Biochemist: The target is elongation factor Tu from Paenibacillaceae, possibly just one domain of it. Where does our nanobody sit?

Structural biologist: Its CDR2 and CDR3 lie against a patch of β-strands and neighbouring loops. All structures and effects on binding here are computed, not measured.

Biochemist: I number each chain sequentially, without an antibody scheme.

Target: MFELEVKDVFKITGRGYVIAGEITESGAILRNGDTLVNKEDREQKIEVNSIEMLNYGSASRKLNHIGFLTDISDEAAKALVGKRLCKK

Starting nanobody: EVQLVESGGGLVEAGGSLRLSCVASGLTLSNYALAWFRQVPGQEREFVSHISKVFGLTYYADSVKGRFTISRDNAKNAMYLQMNELKPDDTAVYYCAAVSGYGITADEPSGYDFWGQGTQVTVSS

Folding the sequences together gives this model.
């Protein structure tokens, strides 16, 4: 199982939202094209369109942090802060 | 009083490097997402780079990717832009910007609440 806790969200024009999170379960690898489910709203699915690996800055190289692009509404993105997203 | 103050601009030959600094007073930059924008007279402000509030995730305009590096130093309450392999097209006034909210549009000027006065960068051929 893979799980992350969402810590920040921000939008890039023409690309969608970046979801930035801390990996809390690493039993599976997150890949482009994966679908995550909000643990608190199991009908909400979050598509992983692109993983932003180069955006950590070299001095803060923590393997338990990840960012990915997704296409969701402004309201949905803001509501994700603090939520846990998972895949089996 | 909140102030963002840019420095480090100047005249440099093409291929050269400059490092811009943005120092804040009246706010703690570690609580802010930060960006650099630039502007040529008669044009709208153009996005250059963004560093996120959490984890320091970075995003760059395609025109500067690979040449510019954004960073922050929370101990100095400062943000930096390292500019390498400068081109005449990089000539502009460079502005630092800050915002504290979540869900901001990182690459648009309207996404930011606080702005510096700008520093001129001129790249000669």
């Amino acid at each position: 199982m893979f799980e992350l806790e969402v810590k920040d969200v921000f939008k890039i024009t023409g690309r969608g939202y970046v979801i930035a999170g801390e990996i809390t379960e690493s039993g599976a690898i997150l890949r482009n094209g994966d679908t995550l489910v909000n643990k608190e709203d199991r009908e909400q699915k979050i598509e992983v369109n692109s993983i932003e690996m180069l955006n950590y800055g070299s001095a803060s190289r923590k393997l338990n942090h990840i960012g990915f692009l997704t296409d969701i509404s402004d309201e949905a993105a803001k509501a994700l802060v603090g939520k846990r997203l998972c895949k089996k | 009083e909140v102030q963002l103050v840019e420095s480090g601009g100047g005249l440099v030959e093409a291929g050269g490097s400059l490092r811009l600094s943005c120092v804040a007073s009246g706010l703690t930059l570690s609580n802010y997402a930060l960006a650099w924008f630039r502007q040529v007279p008669g044009q709208e402000r153009e996005f250059v780079s963004h560093i996120s509030k959490v984890f320091g995730l970075t995003y760059y305009a395609d025109s500067v990717k690979g040449r510019f590096t954004i960073s922050r130093d929370n101990a100095k309450n400062a943000m930096y832009l390292q500019m390498n392999e400068l081109k005449p097209d990089d000539t502009a006034v460079y502005y630092c910007a800050a915002v504290s909210g979540y869900g901001i549009t990182a690459d648009e000027p309207s996404g930011y609440d606080f702005w510096g006065q700008g520093t001129q960068v001129t790249v000669s051929s």

Each candidate mutates the nanobody and is compared with the baseline, the best design so far. What about Gly56Asp with Ile104Thr?

Structural biologist: Gly56 in CDR2 grazes the target's Asn55–Gly57 loop. Ile104 in CDR3 rests on target Phe10 and shares a backbone hydrogen bond with target Lys11. The candidate is predicted to bind more tightly and becomes the baseline. Asp56 remains peripheral, Thr104 keeps the bond but leaves Phe10, and binder Val54 gains a backbone hydrogen bond to target Asp8. Neither mutation can take the credit alone.

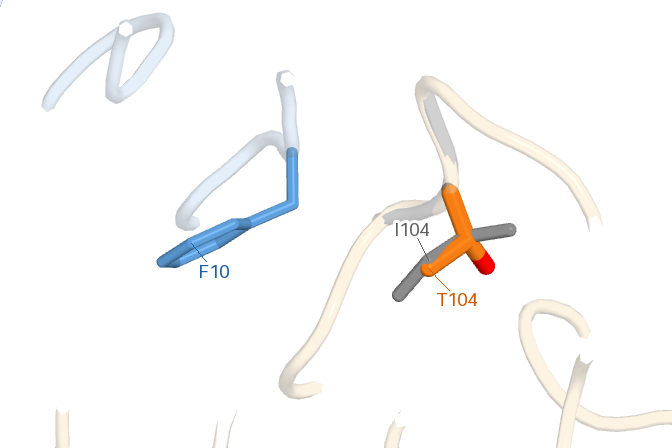
Ile104Thr near target Phe10, with the old side chain gray, the new one orange and target residues blue. Dashes in these pictures mark polar contacts in a single prediction; the text follows the consensus of the predictions, so the two can differ.

Biochemist: How does Tyr59Asp fare?

Structural biologist: Tyr59 in CDR2 leans on target Ile12. The prediction is essentially unchanged, so the baseline stays. Asp59 forms a salt bridge with target Arg15, perhaps just offsetting the lost hydrophobic contact.

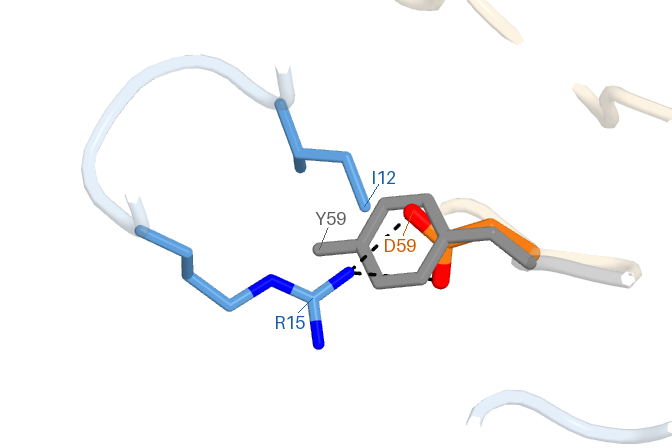
Tyr59Asp with target Ile12 and Arg15.

Biochemist: And Tyr102Arg with Thr105Lys, both in CDR3?

Structural biologist: Tyr102 contacts target Asp8 and Val81, and Thr105 lies along target Lys11. The modelled interface deteriorates sharply. Arg102 retains only Val81, Lys105 stays against Lys11, and binder Val54 loses its bond to Asp8. Losing the ring could hurt, as could setting two lysines side by side.

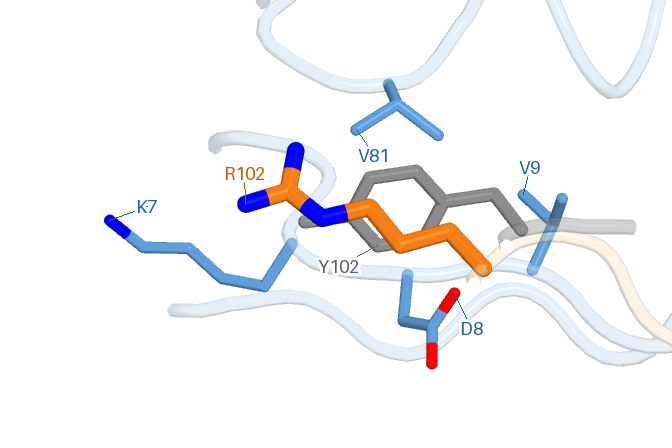
Tyr102Arg with target Lys7, Asp8, Val9 and Val81.

Biochemist: What happens with Thr58Tyr, Tyr59Trp and Gly103Lys?

Structural biologist: Thr58 brushes target Asn55 and Tyr56, Tyr59 meets target Ile12, and Gly103 pairs backbone to backbone with target Val9. This candidate comes out far behind in the prediction. Tyr58 engages Asn55 and the Tyr56 backbone, and Trp59 spreads over target Ile12, Arg15, Glu52 and Leu69, but Lys103 holds no lasting contact. I suspect the lost pairing outweighs the added surface.

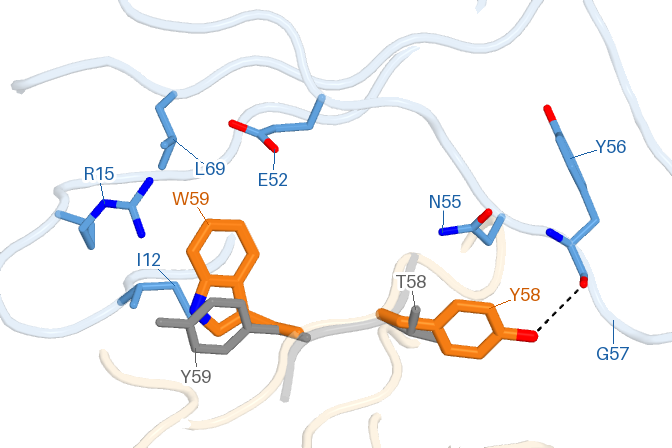
Tyr59Trp and Thr58Tyr with target residues including Ile12, Arg15, Asn55 and Tyr56.

Biochemist: Take Val54Ser, Asp56Trp and Thr58Ser.

Structural biologist: Val54 touches and hydrogen-bonds to target Asp8, while Asp56 and Thr58 skim the target loop around Asn55. By the model, binding is about as likely as before. Trp56 reaches target Lys7 and His65 and bonds to the Asn55 backbone, while Ser58 stays marginal. However, Ser54 disengages, and binder Phe55 loses target Lys7, Ala20 and Gly21. Gains and losses seem to cancel.

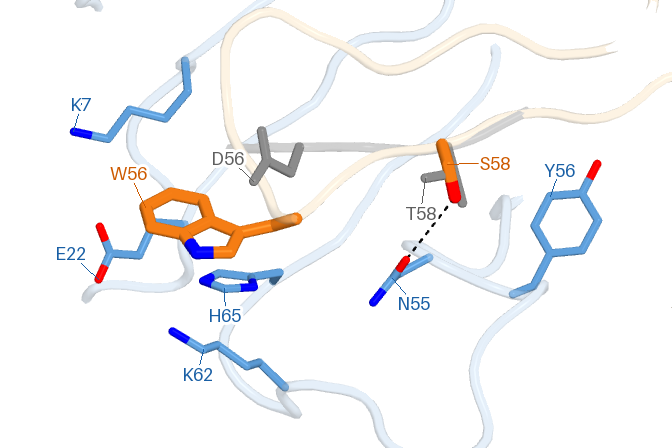
Asp56Trp and Thr58Ser, with the old binder laid onto the new pose, near target Lys7, Asn55, Tyr56 and His65.

Biochemist: What do Lys53Arg, Thr104Ser and Thr105Ile do?

Structural biologist: Lys53 hardly reaches target Asp8. Thr104 bonds to the backbone of target Lys11, and Thr105 rests against that residue. Predicted binding stays about level. Ser104 and Ile105 preserve those contacts. Arg53 makes a salt bridge with Asp8, but binder Val54 loses its bond there, possibly an even trade.

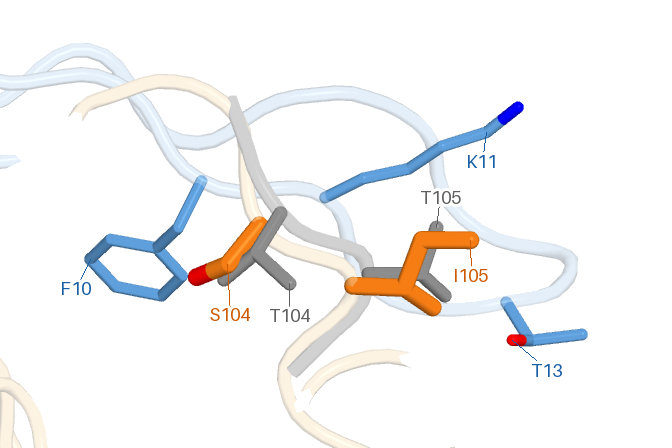
Thr104Ser and Thr105Ile with target Phe10, Lys11 and Thr13.

Biochemist: And Asp56Ser with Thr104Asp?

Structural biologist: Asp56 skirts the target's Asn55–Gly57 loop, and Thr104 pairs with target Lys11. The candidate is predicted to bind more weakly. Ser56 only grazes target Gly57, and Asp104 keeps the pairing. The contacts don't explain the drop, though a partnerless charge at 104 could be costly to desolvate.

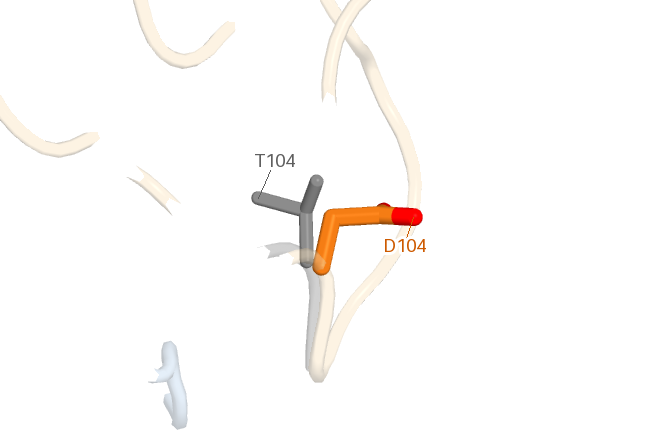
Thr104Asp, with no target residue close enough to be drawn.

Biochemist: How about Phe55Trp with Glu108Asp?

Structural biologist: Phe55 in CDR2 sits among target Lys7, Ala20, Gly21, Glu22 and His65, and Glu108 in CDR3 hydrogen-bonds to target Thr13. The modelled interface deteriorates. Trp55 exchanges Ala20 for target Tyr56, binder Leu57 leaves target Phe10, and Asp108 loses the hydrogen bond. The indole may be too bulky, the aspartate too short, or both.

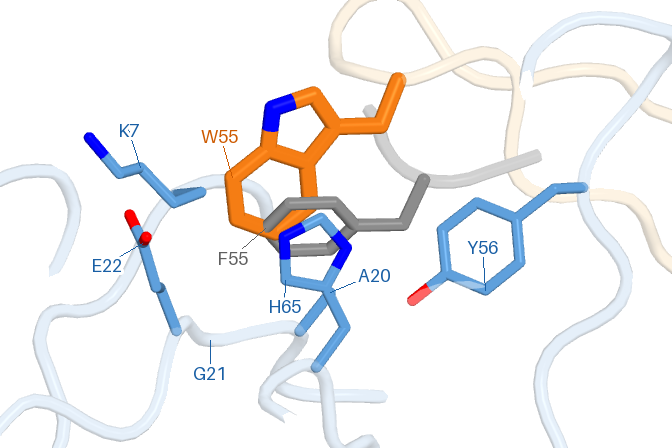
Phe55Trp with target Lys7, Ala20, Gly21, Glu22, Tyr56 and His65.

Biochemist: What does Thr104Leu do alone?

Structural biologist: Thr104 supplies its backbone bond to target Lys11. With leucine, the nanobody is less likely to bind, by the model. The bond survives, so the contacts offer no explanation. Taken with the other variants, this suggests that a small, neutral, polar side chain suits 104.

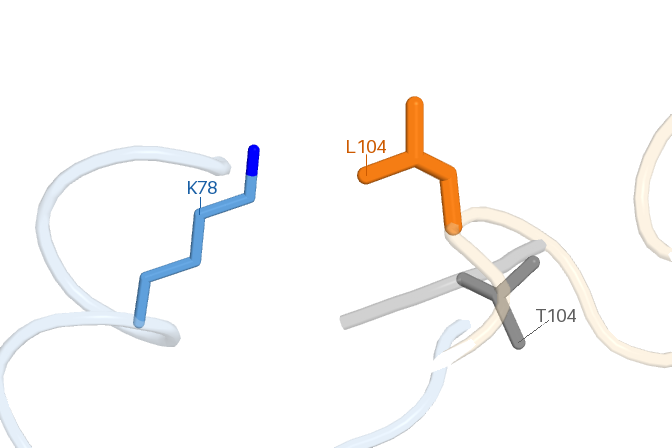
Thr104Leu with target Lys78.

Biochemist: Consider Ser52Tyr, Thr58Tyr and Gly103Trp.

Structural biologist: Ser52 sits against target Phe10, Thr58 is at the fringe near target Asn55, and Gly103 pairs with target Val9. In the prediction, this candidate falls far behind. The model cannot place it reliably, so its contacts are unknown. Large rings replacing small residues at 52 and 103 might obstruct a close approach.

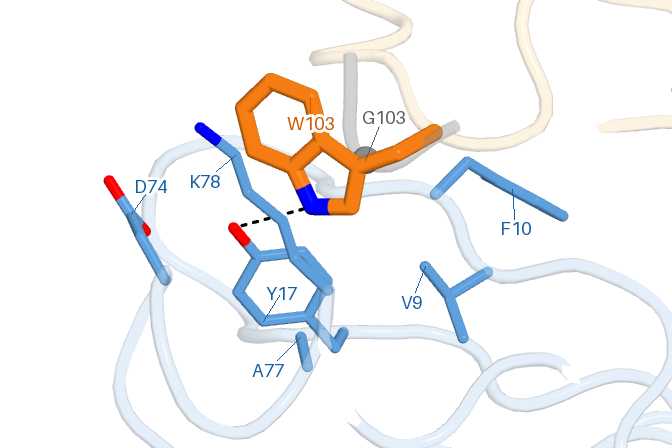
Gly103Trp with target residues including Val9, Phe10, Tyr17 and Lys78.

Biochemist: What about Lys53His, Gly103Gln and Thr105Tyr?

Structural biologist: Lys53 grazes target Asp8, Gly103 bonds to target Val9, and Thr105 touches target Lys11. The modelled interface holds roughly steady. Gln103 trades the Val9 bond for contact with target Phe10, and binder Tyr102 loses target Asp8 and Val81. Meanwhile Tyr105 bonds to Lys11 and reaches target Thr13, and binder Ser52, His53 and Phe55 bond to Asp8. Those gains may compensate, so glycine at 103 isn't indispensable.

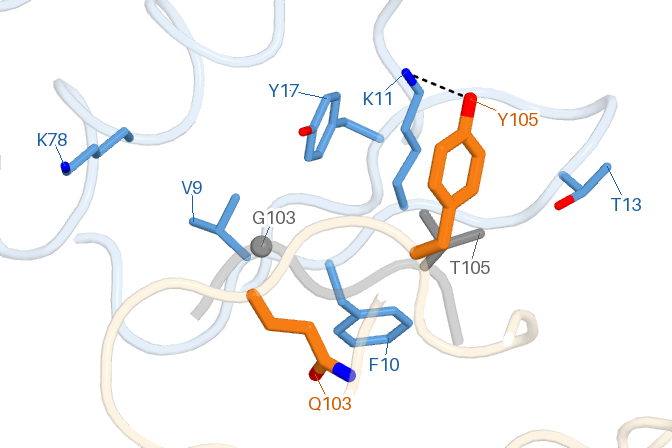
Gly103Gln and Thr105Tyr with target residues including Val9, Phe10, Lys11 and Thr13.

Biochemist: And Asp56His with Tyr102Ile?

Structural biologist: Asp56 lies loosely by the target's Asn55 loop, and Tyr102 covers target Asp8 and Val81. Weaker binding is predicted. His56 finds no stable partner, Ile102 only skims its surroundings, and binder Val54 loses its Asp8 bond. Isoleucine may lack the ring's reach, though the mutation at 56 could contribute.

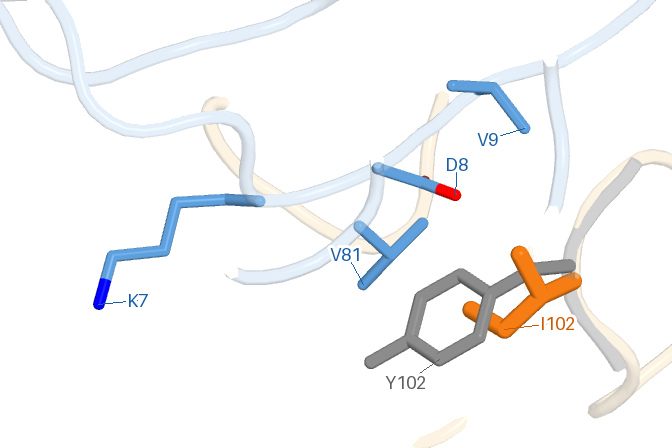
Tyr102Ile with target Lys7, Asp8, Val9 and Val81.

Biochemist: How does Phe55Leu fare alone?

Structural biologist: The Phe55 ring contacts target Lys7, Ala20, Gly21, Glu22 and His65. The modelled interface improves, and this becomes the baseline. Leu55 keeps all but Glu22 and adds a backbone hydrogen bond to target Asp8. Binder Ser52 and the Lys53 backbone also bond to Asp8, while binder Tyr102 lets go of it. The smaller hydrophobe probably lets CDR2 settle around that carboxylate.

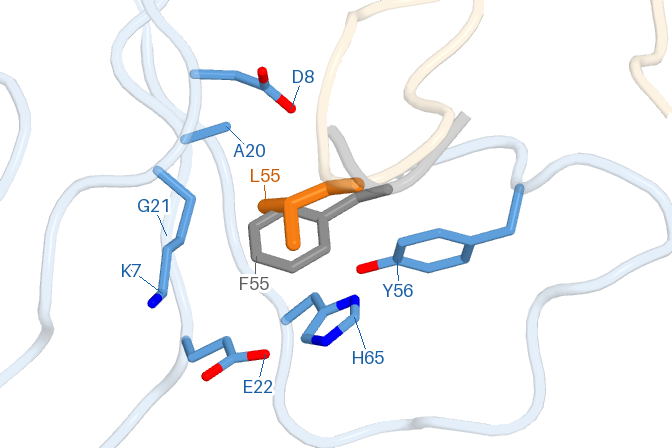
Phe55Leu with target residues including Lys7, Asp8, Ala20, Gly21 and His65.

Biochemist: Then what of Thr58Asp with Asp107Glu?

Structural biologist: In this baseline, Thr58 hydrogen-bonds to the backbone of target Asn55. Asp107 in CDR3 touches target Ile12 and bonds to target Thr13. The candidate is less likely to bind, by the model. Asp58 touches Asn55 without bonding. Glu107 keeps the aspartate's contacts, but binder Glu108 loses Thr13 and binder Ala106 leaves target Phe10. The longer side chain may nudge CDR3, and the losses at 58 may matter too.

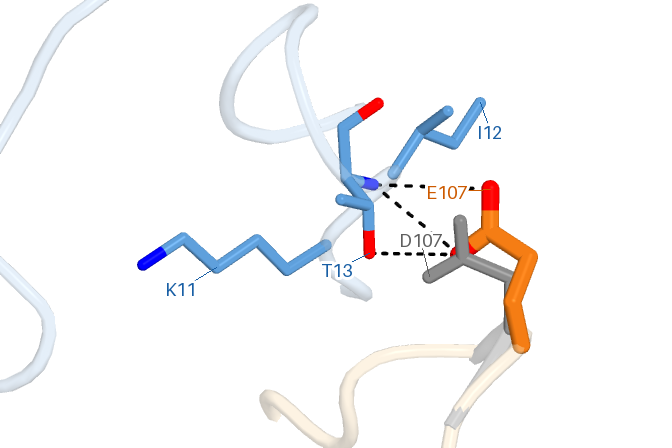
Asp107Glu with target Lys11, Ile12 and Thr13.

Biochemist: What about Leu57Val, Thr58Gln and Tyr59Leu?

Structural biologist: Leu57 contacts target Phe10 and Leu54, Thr58 bonds to target Asn55, and Tyr59 rests on target Ile12. This one comes out ahead in the prediction and is the new baseline. Val57 adds target Tyr56, as does binder Leu55. Gln58 lies against Asn55 and keeps the backbone pairing. Leu59 spans Ile12 and Phe10, while binder His50 leaves Phe10. Compact aliphatic groups plausibly fit this hydrophobic patch better, though no mutation is isolated.

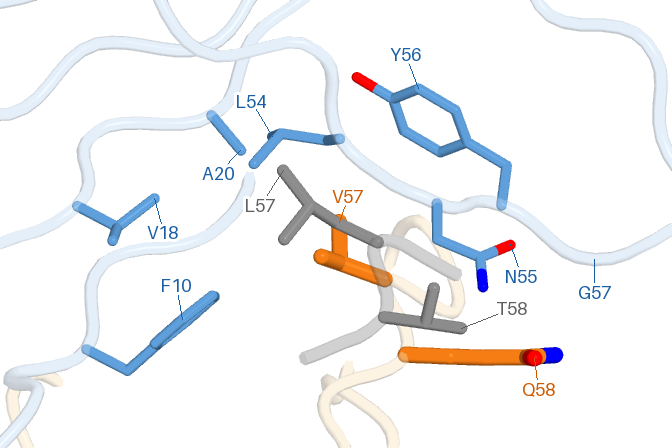
Leu57Val and Thr58Gln with target residues including Phe10, Leu54, Asn55 and Tyr56.

Biochemist: Suppose we restore earlier residues with Leu55Phe, Gln58Thr and Leu59Tyr.

Structural biologist: Leu55 sits by target Ala20 and Tyr56 and bonds to target Asp8. Gln58 pairs with target Asn55, and Leu59 covers target Phe10 and Ile12. The candidate is predicted to bind much more weakly. Phe55 loses Ala20, Tyr56 and the Asp8 bond, binder Ser52 releases Asp8, and Thr58 scarcely meets Asn55. Tyr59 keeps the leucine's contacts and bonds to target Arg15, apparently too little to compensate.

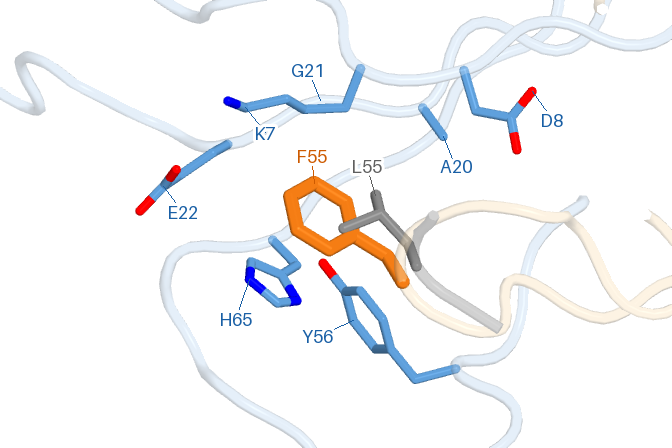
Leu55Phe with target residues including Lys7, Asp8, Ala20, Glu22 and Tyr56.

Biochemist: And Val54Ile with Leu55Phe?

Structural biologist: Val54 and Leu55 both touch target Lys7 and bond to target Asp8, with Leu55 also reaching target Ala20, Gly21, Tyr56 and His65. The modelled interface deteriorates greatly. Ile54 keeps the valine's contacts and Phe55 the leucine's packing, yet binder residues 52, 53 and 55 lose their Asp8 bonds. Extra bulk probably unseats the loop. That fits the isolated Phe55Leu result, though Ile54 may share responsibility.

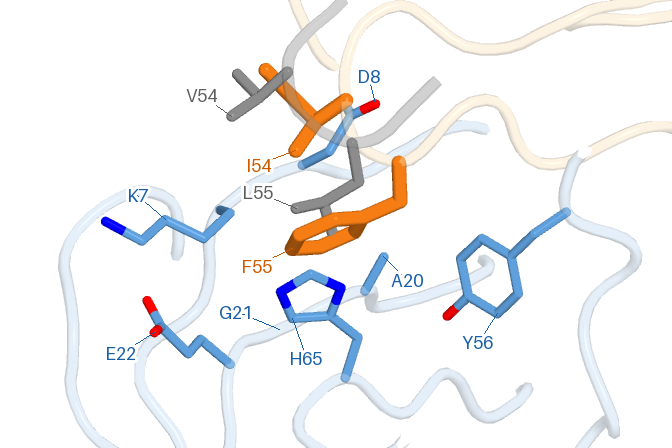
Leu55Phe and Val54Ile with target residues including Lys7, Asp8, Ala20 and His65.

Biochemist: Which design is best overall?

Structural biologist: The one carrying Phe55Leu, Gly56Asp, Leu57Val, Thr58Gln, Tyr59Leu and Ile104Thr. It is predicted to bind much more tightly than the start, with a confidently modelled interface.

Final nanobody: EVQLVESGGGLVEAGGSLRLSCVASGLTLSNYALAWFRQVPGQEREFVSHISKVLDVQLYADSVKGRFTISRDNAKNAMYLQMNELKPDDTAVYYCAAVSGYGTTADEPSGYDFWGQGTQVTVSS

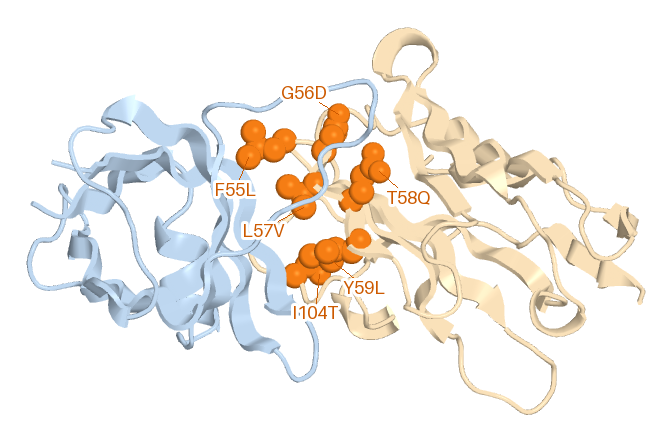
The final complex, with the target pale blue, the binder pale orange and side chains that differ from the start as orange spheres.

Biochemist: So what does this target want from a binder?

Structural biologist: The predictions favor gripping its Lys7–Thr13 stretch with both loops. In CDR2, Ser52 and the backbone of 53 to 55 hydrogen-bond to target Asp8, with leucine preferred at 55. Compact hydrophobes at 57 and 59 cover target Phe10 and its neighbours, and Gln58 pairs with target Asn55.

In CDR3, they favor Tyr102 against target Val81, glycine at 103 and a small, neutral, polar residue at 104. The backbone of 103, 104 and 106 bonds to target Val9 and Lys11, while Asp107 and Glu108 hold target Thr13.

They argue against aromatics at 55 and leucine at 104. Less certainly, since these came in combinations, they disfavor lysine or tryptophan at 103, aspartate at 104, replacing Tyr102 and changing the length of the acids at 107 and 108. New salt bridges bring no clear predicted gain, and extra bulk tends not to pay when it costs backbone hydrogen bonds.